# Editing a nanobody against a Shewanella tetratricopeptide repeat protein

Target, a tetratricopeptide repeat protein from Shewanella: KAAITLLEKQRLLKPTSQVININLANTYIENNQASKAIPILEDMIFLDRQNQLPLLLLSDAYRKSGNKAMEHYVKAESMALAADYDGAIDQLNFAYRLSESDPLQLARIEARIRQFKQSKRAIEQL

Starting nanobody (both chains numbered sequentially): QVQLVESGGGSVQPGGSLRLSCVVSGYTVSSLDTGWFRQVPGKGLEWVSGIEKVFRRTYYADSVKGRFTISQDNAKNTVYLQMNSLKPEDTAMYYCAAPPPGLPPEYKKFYWGKGTQVTVSS

Co-folded model of the target and the binder:
Amino acid sequence: KAAITLLEKQRLLKPTSQVININLANTYIENNQASKAIPILEDMIFLDRQNQLPLLLLSDAYRKSGNKAMEHYVKAESMALAADYDGAIDQLNFAYRLSESDPLQLARIEARIRQFKQSKRAIEQL
Amino acid sequence: QVQLVESGGGSVQPGGSLRLSCVVSGYTVSSLDTGWFRQVPGKGLEWVSGIEKVFRRTYYADSVKGRFTISQDNAKNTVYLQMNSLKPEDTAMYYCAAPPPGLPPEYKKFYWGKGTQVTVSS
């Protein structure tokens, strides 16, 4: 509450600070406001797609805000960063089953599974 | 409330090009997942292309890959579909669509434009 107000003010002054944004996102998640953490974490991922920490927090934020499909979709990306393409595909299959009323998400998951299978094959050929 | 308005459809000969525009109002386009769908009369709705907000990746149906390019212009709050090397099979009503931001999938109700007609004929 008071910590959130302070961190929000600090973020206005330094909107791209990883330290401020992670602390604010964590505090939102702990304060049962996970939905407010999501846009902060997505901005961080946009600026640095190789950073595991905002991916892990984003998956948790989607879980706690009730968006299980996106929880698994984001977890798949985190696993792919570690080259665990089998685990990533398993997570995308979970997200797929949770997305049957979301035709854009279904299409993206199918495409992403194909990309992960291609990535797995490329590594196996090394 | 998110509103989507398509434009840029028309008639062209095979091999021609068109650029469709989808102007978004009521929300920042870079914070939405967006996509293009098309429908041939008498057939079901077909997904064409999408761009996701989180990872900013673009996706394409196999039938259009290499010919179509989805992009967005944040300053104009607009999503584009550049369609090159058009074929008669691309003739359809094209729709821009986006899920509502922040809602769980089981409660989502997509925002749809009214569509713009693309006709490819000799």
């Amino acid at each position: 509450k008071a910590a959130i107000t302070l961190l929000e003010k600090q973020r206005l002054l330094k909107p791209t600070s990883q330290v401020i944004n992670i602390n604010l996102a964590n505090t939102y998640i702990e304060n049962n406001q996970a939905s407010k953490a999501i846009p902060i974490l997505e901005d961080m991922i946009f600026l640095d797609r190789q950073n595991q920490l905002p991916l892990l927090l984003l998956s948790d934020a989607y879980r706690k805000s009730g968006n299980k499909a996106m929880e698994h979709y984001v977890k798949a990306e985190s696993m792919a960063l570690a080259a665990d393409y089998d685990g990533a595909i398993d997570q995308l299959n979970f997200a797929y089953r949770l997305s049957e009323s979301d035709p854009l998400q279904l299409a993206r998951i199918e495409a992403r599974i194909r990309q992960f299978k291609q990535s797995k094959r490329a590594i196996e050929q090394l | 409330q998110v509103q989507l308005v398509e434009s840029g459809g028309g008639s062209v000969q095979p091999g021609g090009s068109l650029r469709l525009s989808c102007v978004v109002s009521g929300y920042t386009v870079s914070s939405l997942d967006t996509g293009w769908f098309r429908q041939v009369p008498g057939k079901g709705l077909e997904w064409v292309s999408g761009i996701e907000k989180v990872f900013r990746r673009t996706y394409y149906a196999d039938s259009v890959k290499g010919r179509f390019t989805i992009s967005q212009d944040n300053a104009k709050n607009t999503v584009y579909l550049q369609m090159n090397s058009l074929k008669p099979e691309d003739t359809a009503m094209y729709y821009c669509a986006a899920p509502p931001p922040g809602l769980p999938p089981e409660y989502k109700k997509f925002y749809w434009g009214k569509g713009t007609q693309v006709t490819v004929s000799s």

Nothing here is measured in a lab: every structure and outcome is a computer prediction.

## 1. G102→Y + P105→D + F110→N

Problem: In the binder's CDR3, G102 has no steady contact, P105 grazes target S101, and F110 packs against target D102, P103 and L104. What does replacing all three do?

Solution: Predicted binding is about unchanged, so the starting design remains the current lead. Binder Y102 meets target I38 and D105 hydrogen-bonds to the backbone of target G66, K68 and A69, but N110 gives up most of the phenylalanine's packing. Gains and losses may cancel.

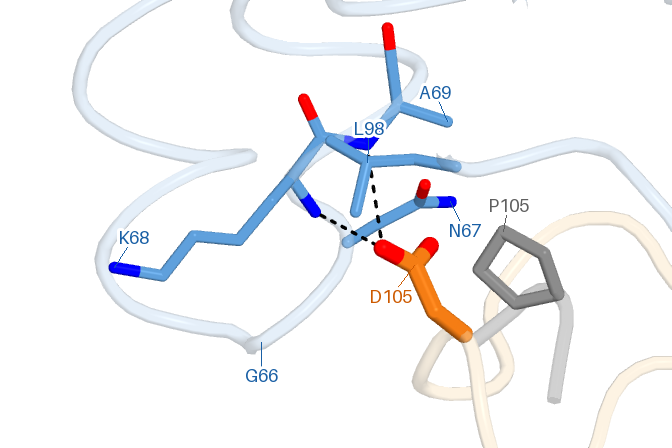
P105→D near target G66, N67, K68 and A69, with the old side chain gray, the new one orange and target residues blue. Throughout, dashed lines are the polar contacts of just the one model drawn; the discussion ignores those that don't recur across predictions.

## 2. Y59→W + L103→F + P105→L

Problem: Binder Y59, in CDR2, hydrogen-bonds to target Y73 and rests on R108 and A111; L103 and P105 contribute little contact. How do larger hydrophobic residues fare?

Solution: The mutant is far less likely to bind, by the model, and is dropped. No reliable pose emerges. Crowding is possible, but no single edit can be blamed.

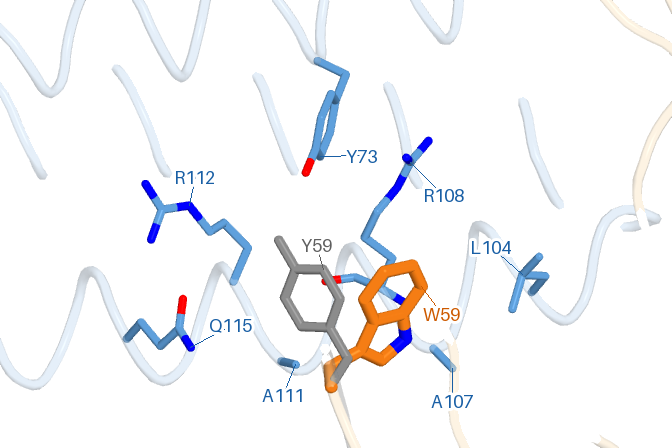
Y59→W near target Y73, R108, A111 and R112.

## 3. G102→D + P105→D + Y107→E

Problem: None of these binder CDR3 residues holds the target firmly. What happens when all become acidic?

Solution: The mutant is predicted to bind more tightly and becomes the current lead. Binder D102 only brushes target S35, I38 and N67, while D105 and E107 find no steady partner. These contacts do not explain the gain.

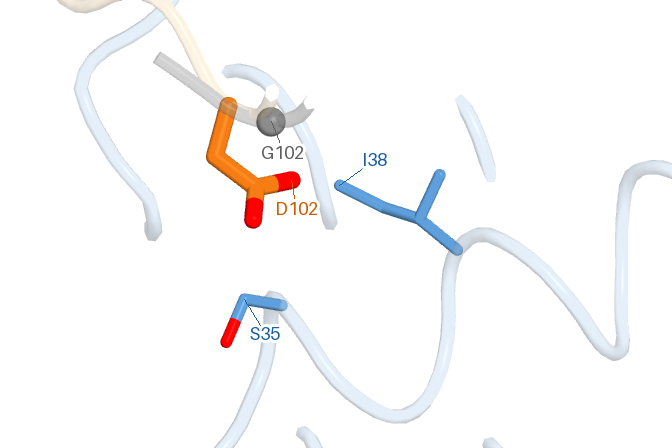
G102→D near target S35 and I38.

## 4. P99→S

Problem: Binder P99, in CDR3, only skims target D102 and L104. What does serine change?

Solution: Predicted binding is stronger, and the edit is kept. Binder S99 hydrogen-bonds to target D102, which proline cannot do, and F55 gains packing on target Y73 and V74. The new bond, perhaps with a freer backbone, likely helps seat the loops.

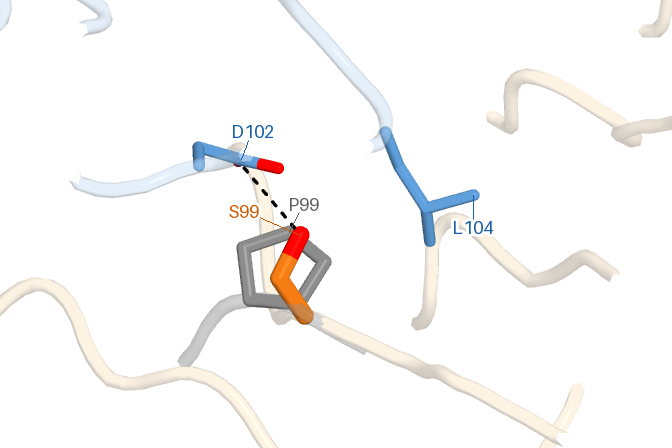
P99→S near target D102 and L104.

## 5. F55→N + F110→L

Problem: Binder F55, in CDR2, nestles among target I45, L55, Y73, V74 and E77, while F110 covers target D102, P103 and L104. What follows when both rings go?

Solution: Predicted binding is far weaker, with no dependable pose, and the current lead stays. Polar asparagine probably suits the largely hydrophobic pocket poorly, though the two edits are not separated.

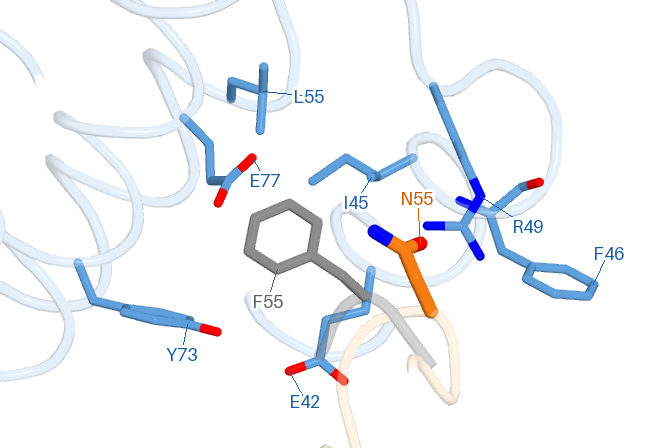
F55→N laid onto the earlier design's pose, near target I45, L55, Y73 and E77.

## 6. S99→D + F110→M

Problem: Binder S99 hydrogen-bonds to target D102, and F110 lies against target D102, P103 and L104. How do aspartate and methionine compare?

Solution: The mutant is predicted to bind more weakly and is set aside. Binder M110 keeps the same partners, but D99 trades the hydrogen bond for a negative charge beside target D102. Repulsion is a plausible cause.

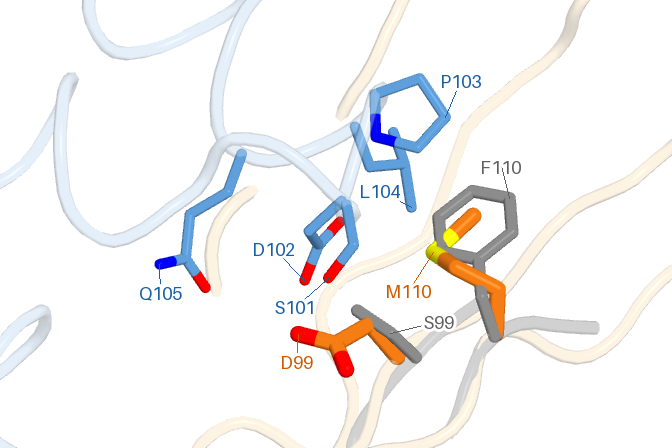
F110→M + S99→D near target D102, P103 and L104.

## 7. S99→N + P101→Y

Problem: Binder S99 bonds to target D102, and the backbone of binder P101 bonds to target N67. What do larger polar side chains bring?

Solution: By the model, this mutant is less likely to bind, so neither edit stays. Both bonds survive, and binder Y101 adds one to target E42, but binder K53 loses its salt bridge there. Tyrosine may displace a better partner.

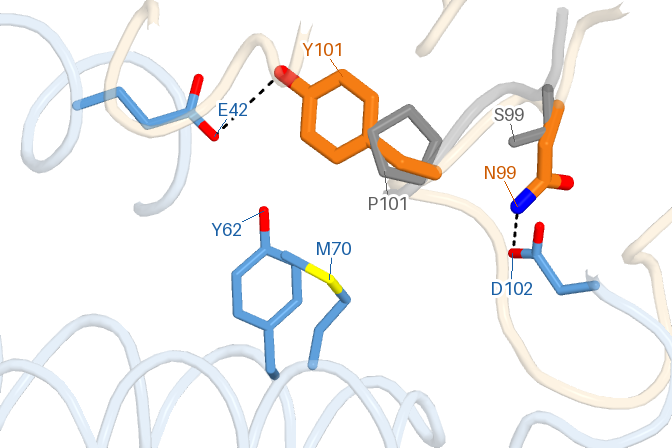
P101→Y + S99→N near target E42, Y62, M70 and D102.

## 8. R56→K + D102→N

Problem: Binder R56, in CDR2, pairs with target D43 and packs on F46. Binder D102 hydrogen-bonds to target Y62, close to the like-charged E42. What do conservative swaps do?

Solution: Predicted binding is weaker, and the current lead stands. Binder N102 bonds to both target E42 and Y62, while K56 keeps F46 but loses the salt bridge. That loss may matter, though the contacts leave the cause unclear.

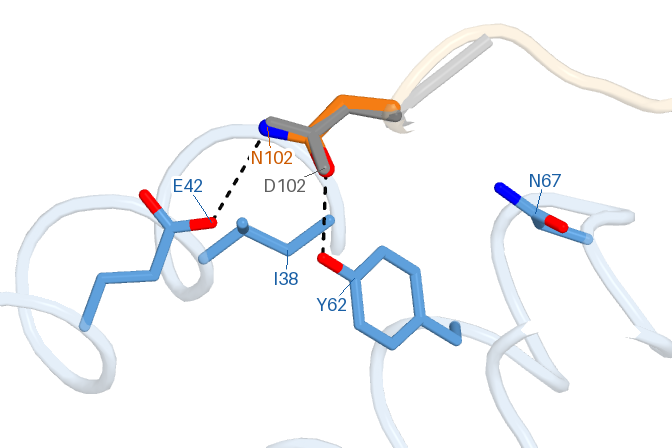
D102→N near target I38, E42, Y62 and N67.

## 9. D33→K + Y59→S

Problem: Binder D33, in CDR1, forms a salt bridge with target R108 but sits near acidic target D102. Binder Y59 packs on target R108, A111 and R112. What comes of reversing the charge and removing the ring?

Solution: Predicted binding holds about level, and the edits are not kept. Binder K33 pairs with target D102, E52 takes over the bridge to target R108, and S99 loses its hydrogen bond. Binder S59 hardly reaches the target. The polar partners seem to reshuffle without net benefit.

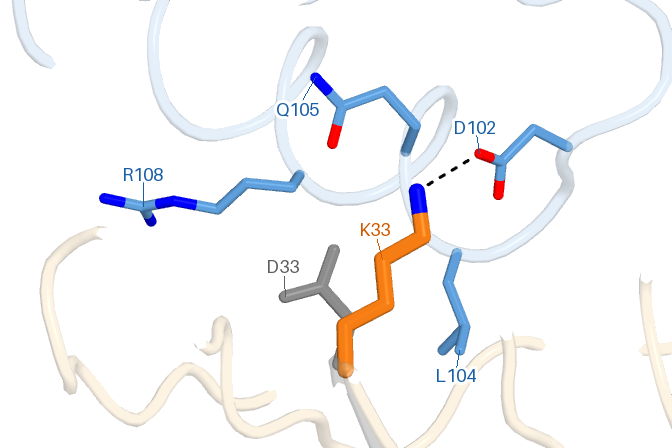
D33→K near target D102, L104, Q105 and R108.

## 10. K53→Y + V54→H + D105→E

Problem: In the binder's CDR2, K53 forms a salt bridge with target E42, and V54 packs on E42 and M70. Binder D105 now bonds to the backbone of target G66 and K68. How does this triple mutant fare?

Solution: It is predicted to bind more weakly and is discarded. Binder E105 preserves the backbone bonds, and Y53 and H54 both hydrogen-bond to target E42. However, that salt bridge is gone and binder F55 slips off target Y73 and V74, suggesting that the added rings unsettle CDR2.

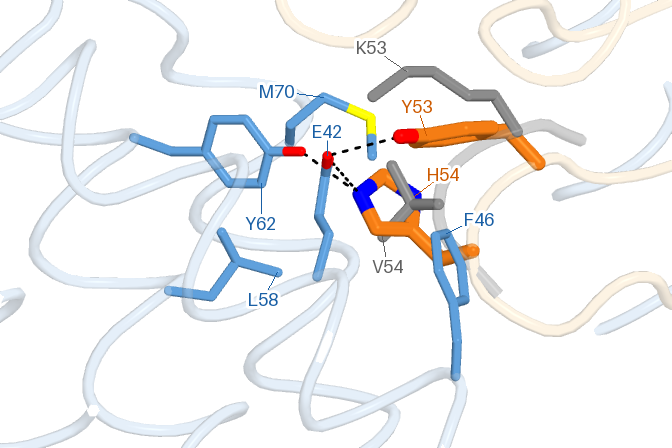
V54→H + K53→Y near target E42, F46, Y62 and M70.

## 11. L103→Q + P104→Q

Problem: The backbone of binder L103 bonds to target N67, and binder P104 grazes target S65, G66 and N67. What do two glutamines do?

Solution: The mutant is less likely to bind, by the model, and is left behind. Neither glutamine makes steady contact, and binder D105 lets go of target G66, N67 and K68. This stretch of CDR3 probably changes shape.

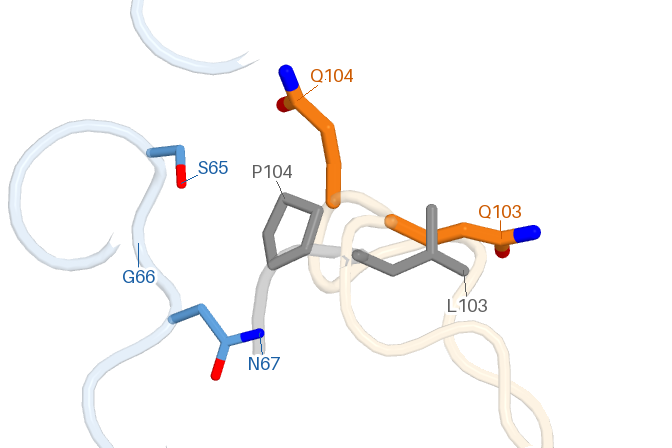
P104→Q + L103→Q near target S65, G66 and N67.

## 12. R56→L

Problem: Binder R56 contacts target D43 by charge and F46 by packing. What does an uncharged leucine do?

Solution: Predicted binding is much the same, so the current lead keeps its arginine. Binder L56 still packs on target F46. The salt bridge appears dispensable, making its loss alone a doubtful explanation for mutant 8.

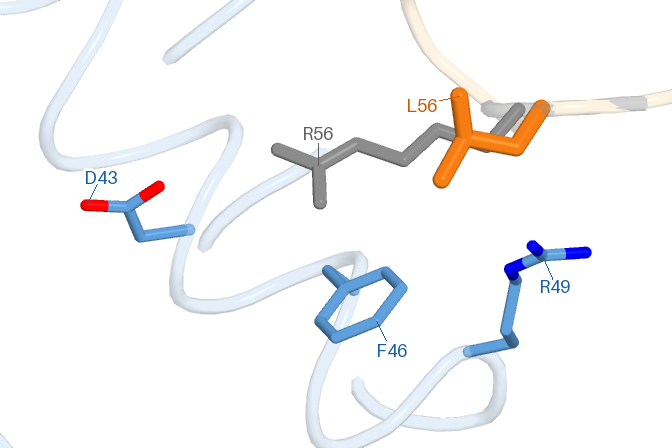
R56→L near target D43, F46 and R49.

## 13. E52→D + S99→R + D105→S

Problem: Binder E52, in CDR2, rests on target Y73 and R108, S99 bonds to target D102, and D105 holds target G66, N67 and K68. What is the combined effect?

Solution: Predicted binding is weaker, and the mutant is dropped. Binder D52 forms a salt bridge with target R108, and R99 forms one with target D102, but R99 also nears the positive R108 and S105 loses contact. Repulsion and the released loop may outweigh the new pairs.

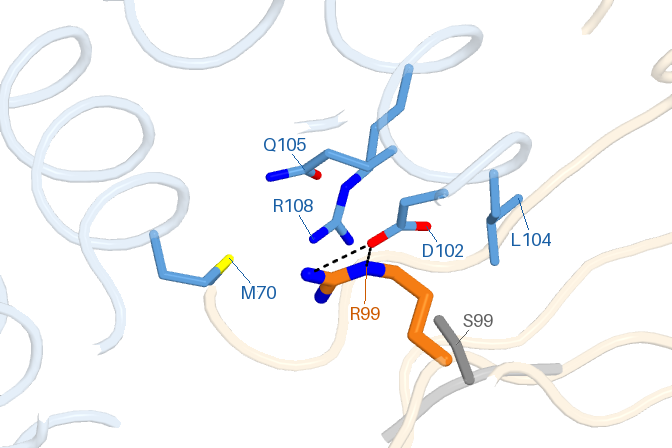
S99→R near target D102, L104, Q105 and R108.

## 14. Y59→N + P104→R

Problem: Binder Y59 lies across target R108, A111 and R112, while binder P104 brushes target S65, G66 and N67. How do asparagine and arginine fare?

Solution: The mutant is more likely to bind, by the model, and becomes the current lead. Binder N59 packs only on target R108, and R104 makes little contact. Binder E52 gains a hydrogen bond to target Y73 and a salt bridge with R108. A smaller residue 59 may give it room, as in mutant 9, but neither edit is tested alone.

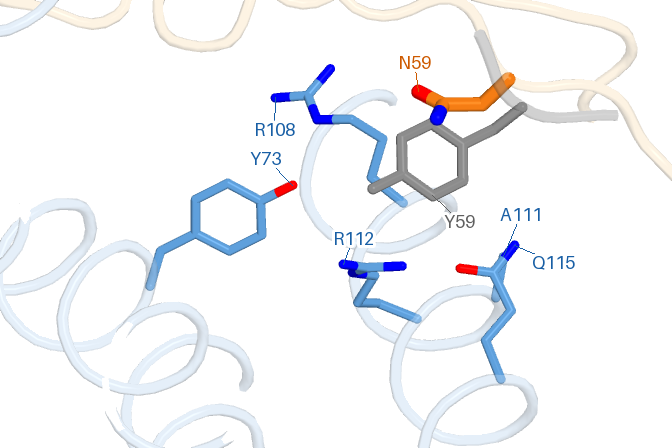
Y59→N near target Y73, R108, A111 and R112.

## 15. G35→H + R104→L

Problem: Binder G35, in CDR1, just reaches target L104, and binder R104 skims target S65 and G66. What do histidine and leucine change?

Solution: The mutant is predicted to bind far more weakly, so the current lead remains. Binder H35 packs on target L104 and binder L104 on target S35, but the pose shifts. Binder F37 leaves target P103, and E52 loses its bridge to target R108. Histidine may take up space the target needs, though leucine could also contribute.

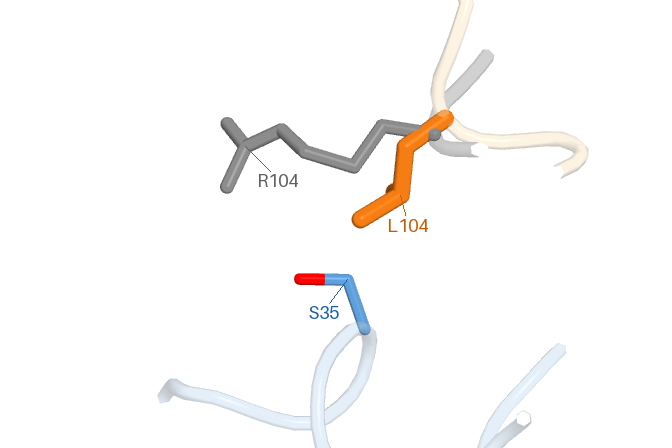
R104→L near target S35, with the old binder laid onto the new pose.

## 16. D105→H

Problem: Binder D105 hydrogen-bonds to the backbone of target G66 and K68 and packs against N67 and K68. What does histidine do here?

Solution: Predicted binding is far weaker, and the edit is rejected. Binder H105 only grazes target G66, N67 and L98, and E52 loses its bridge to target R108. A carboxylate, whether aspartate or glutamate, likely suits the target's backbone NH groups better than this ring.

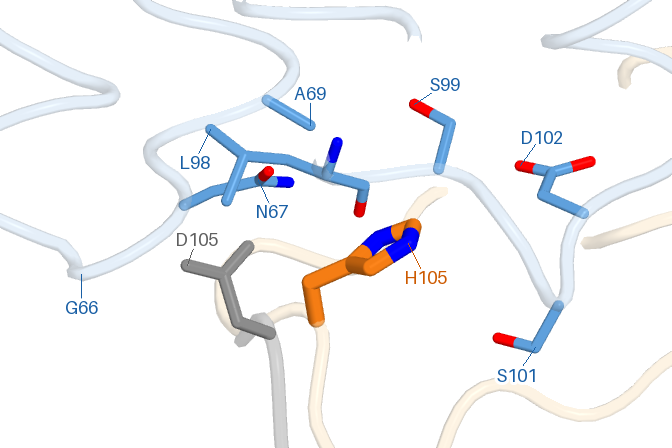
D105→H near target G66, N67, A69 and L98.

## What this target wants from a binder

The best design is mutant 14, which carries Y59→N + P99→S + G102→D + P104→R + P105→D + Y107→E. It has a confidently modelled interface and is predicted to bind far more tightly than the start.

Final sequence: QVQLVESGGGSVQPGGSLRLSCVVSGYTVSSLDTGWFRQVPGKGLEWVSGIEKVFRRTNYADSVKGRFTISQDNAKNTVYLQMNSLKPEDTAMYYCAASPPDLRDEEKKFYWGKGTQVTVSS

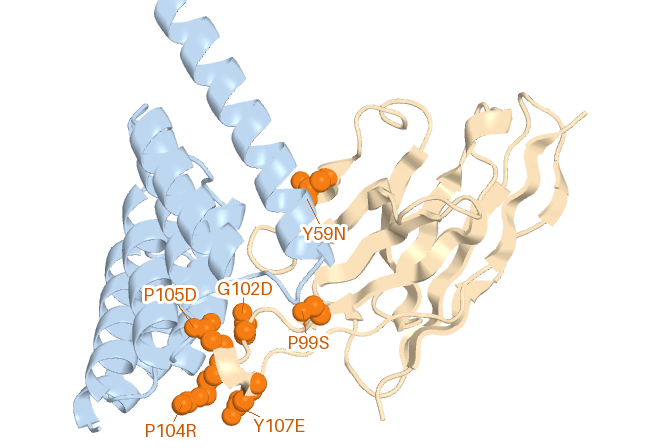
The whole final complex, with the target pale blue, the binder pale orange and side chains that differ from the start as orange spheres.

The predictions favor keeping the binder's hydrophobic contacts: F55 among target I45, L55, Y73 and V74, F37 and F110 on target P103 and L104, and W47 on target A107. Around these, they favor acidic D33 and E52 facing target R108, and basic K53 and R57 facing target E42 and E77. Binder position 56 accepts arginine or leucine against target F46, and position 59 does not need a ring.

In CDR3, the clearest preferences, each from a single edit, are serine over proline at 99, bonding to target D102, and aspartate over histidine at 105, holding the target's G66–K68 loop.

The predictions discourage removing both F55 and F110 or loosening CDR3's hold on that loop. Less certainly, since the edits come in groups, they discourage added bulk at binder positions 35, 53, 54, 59, 99 and 101.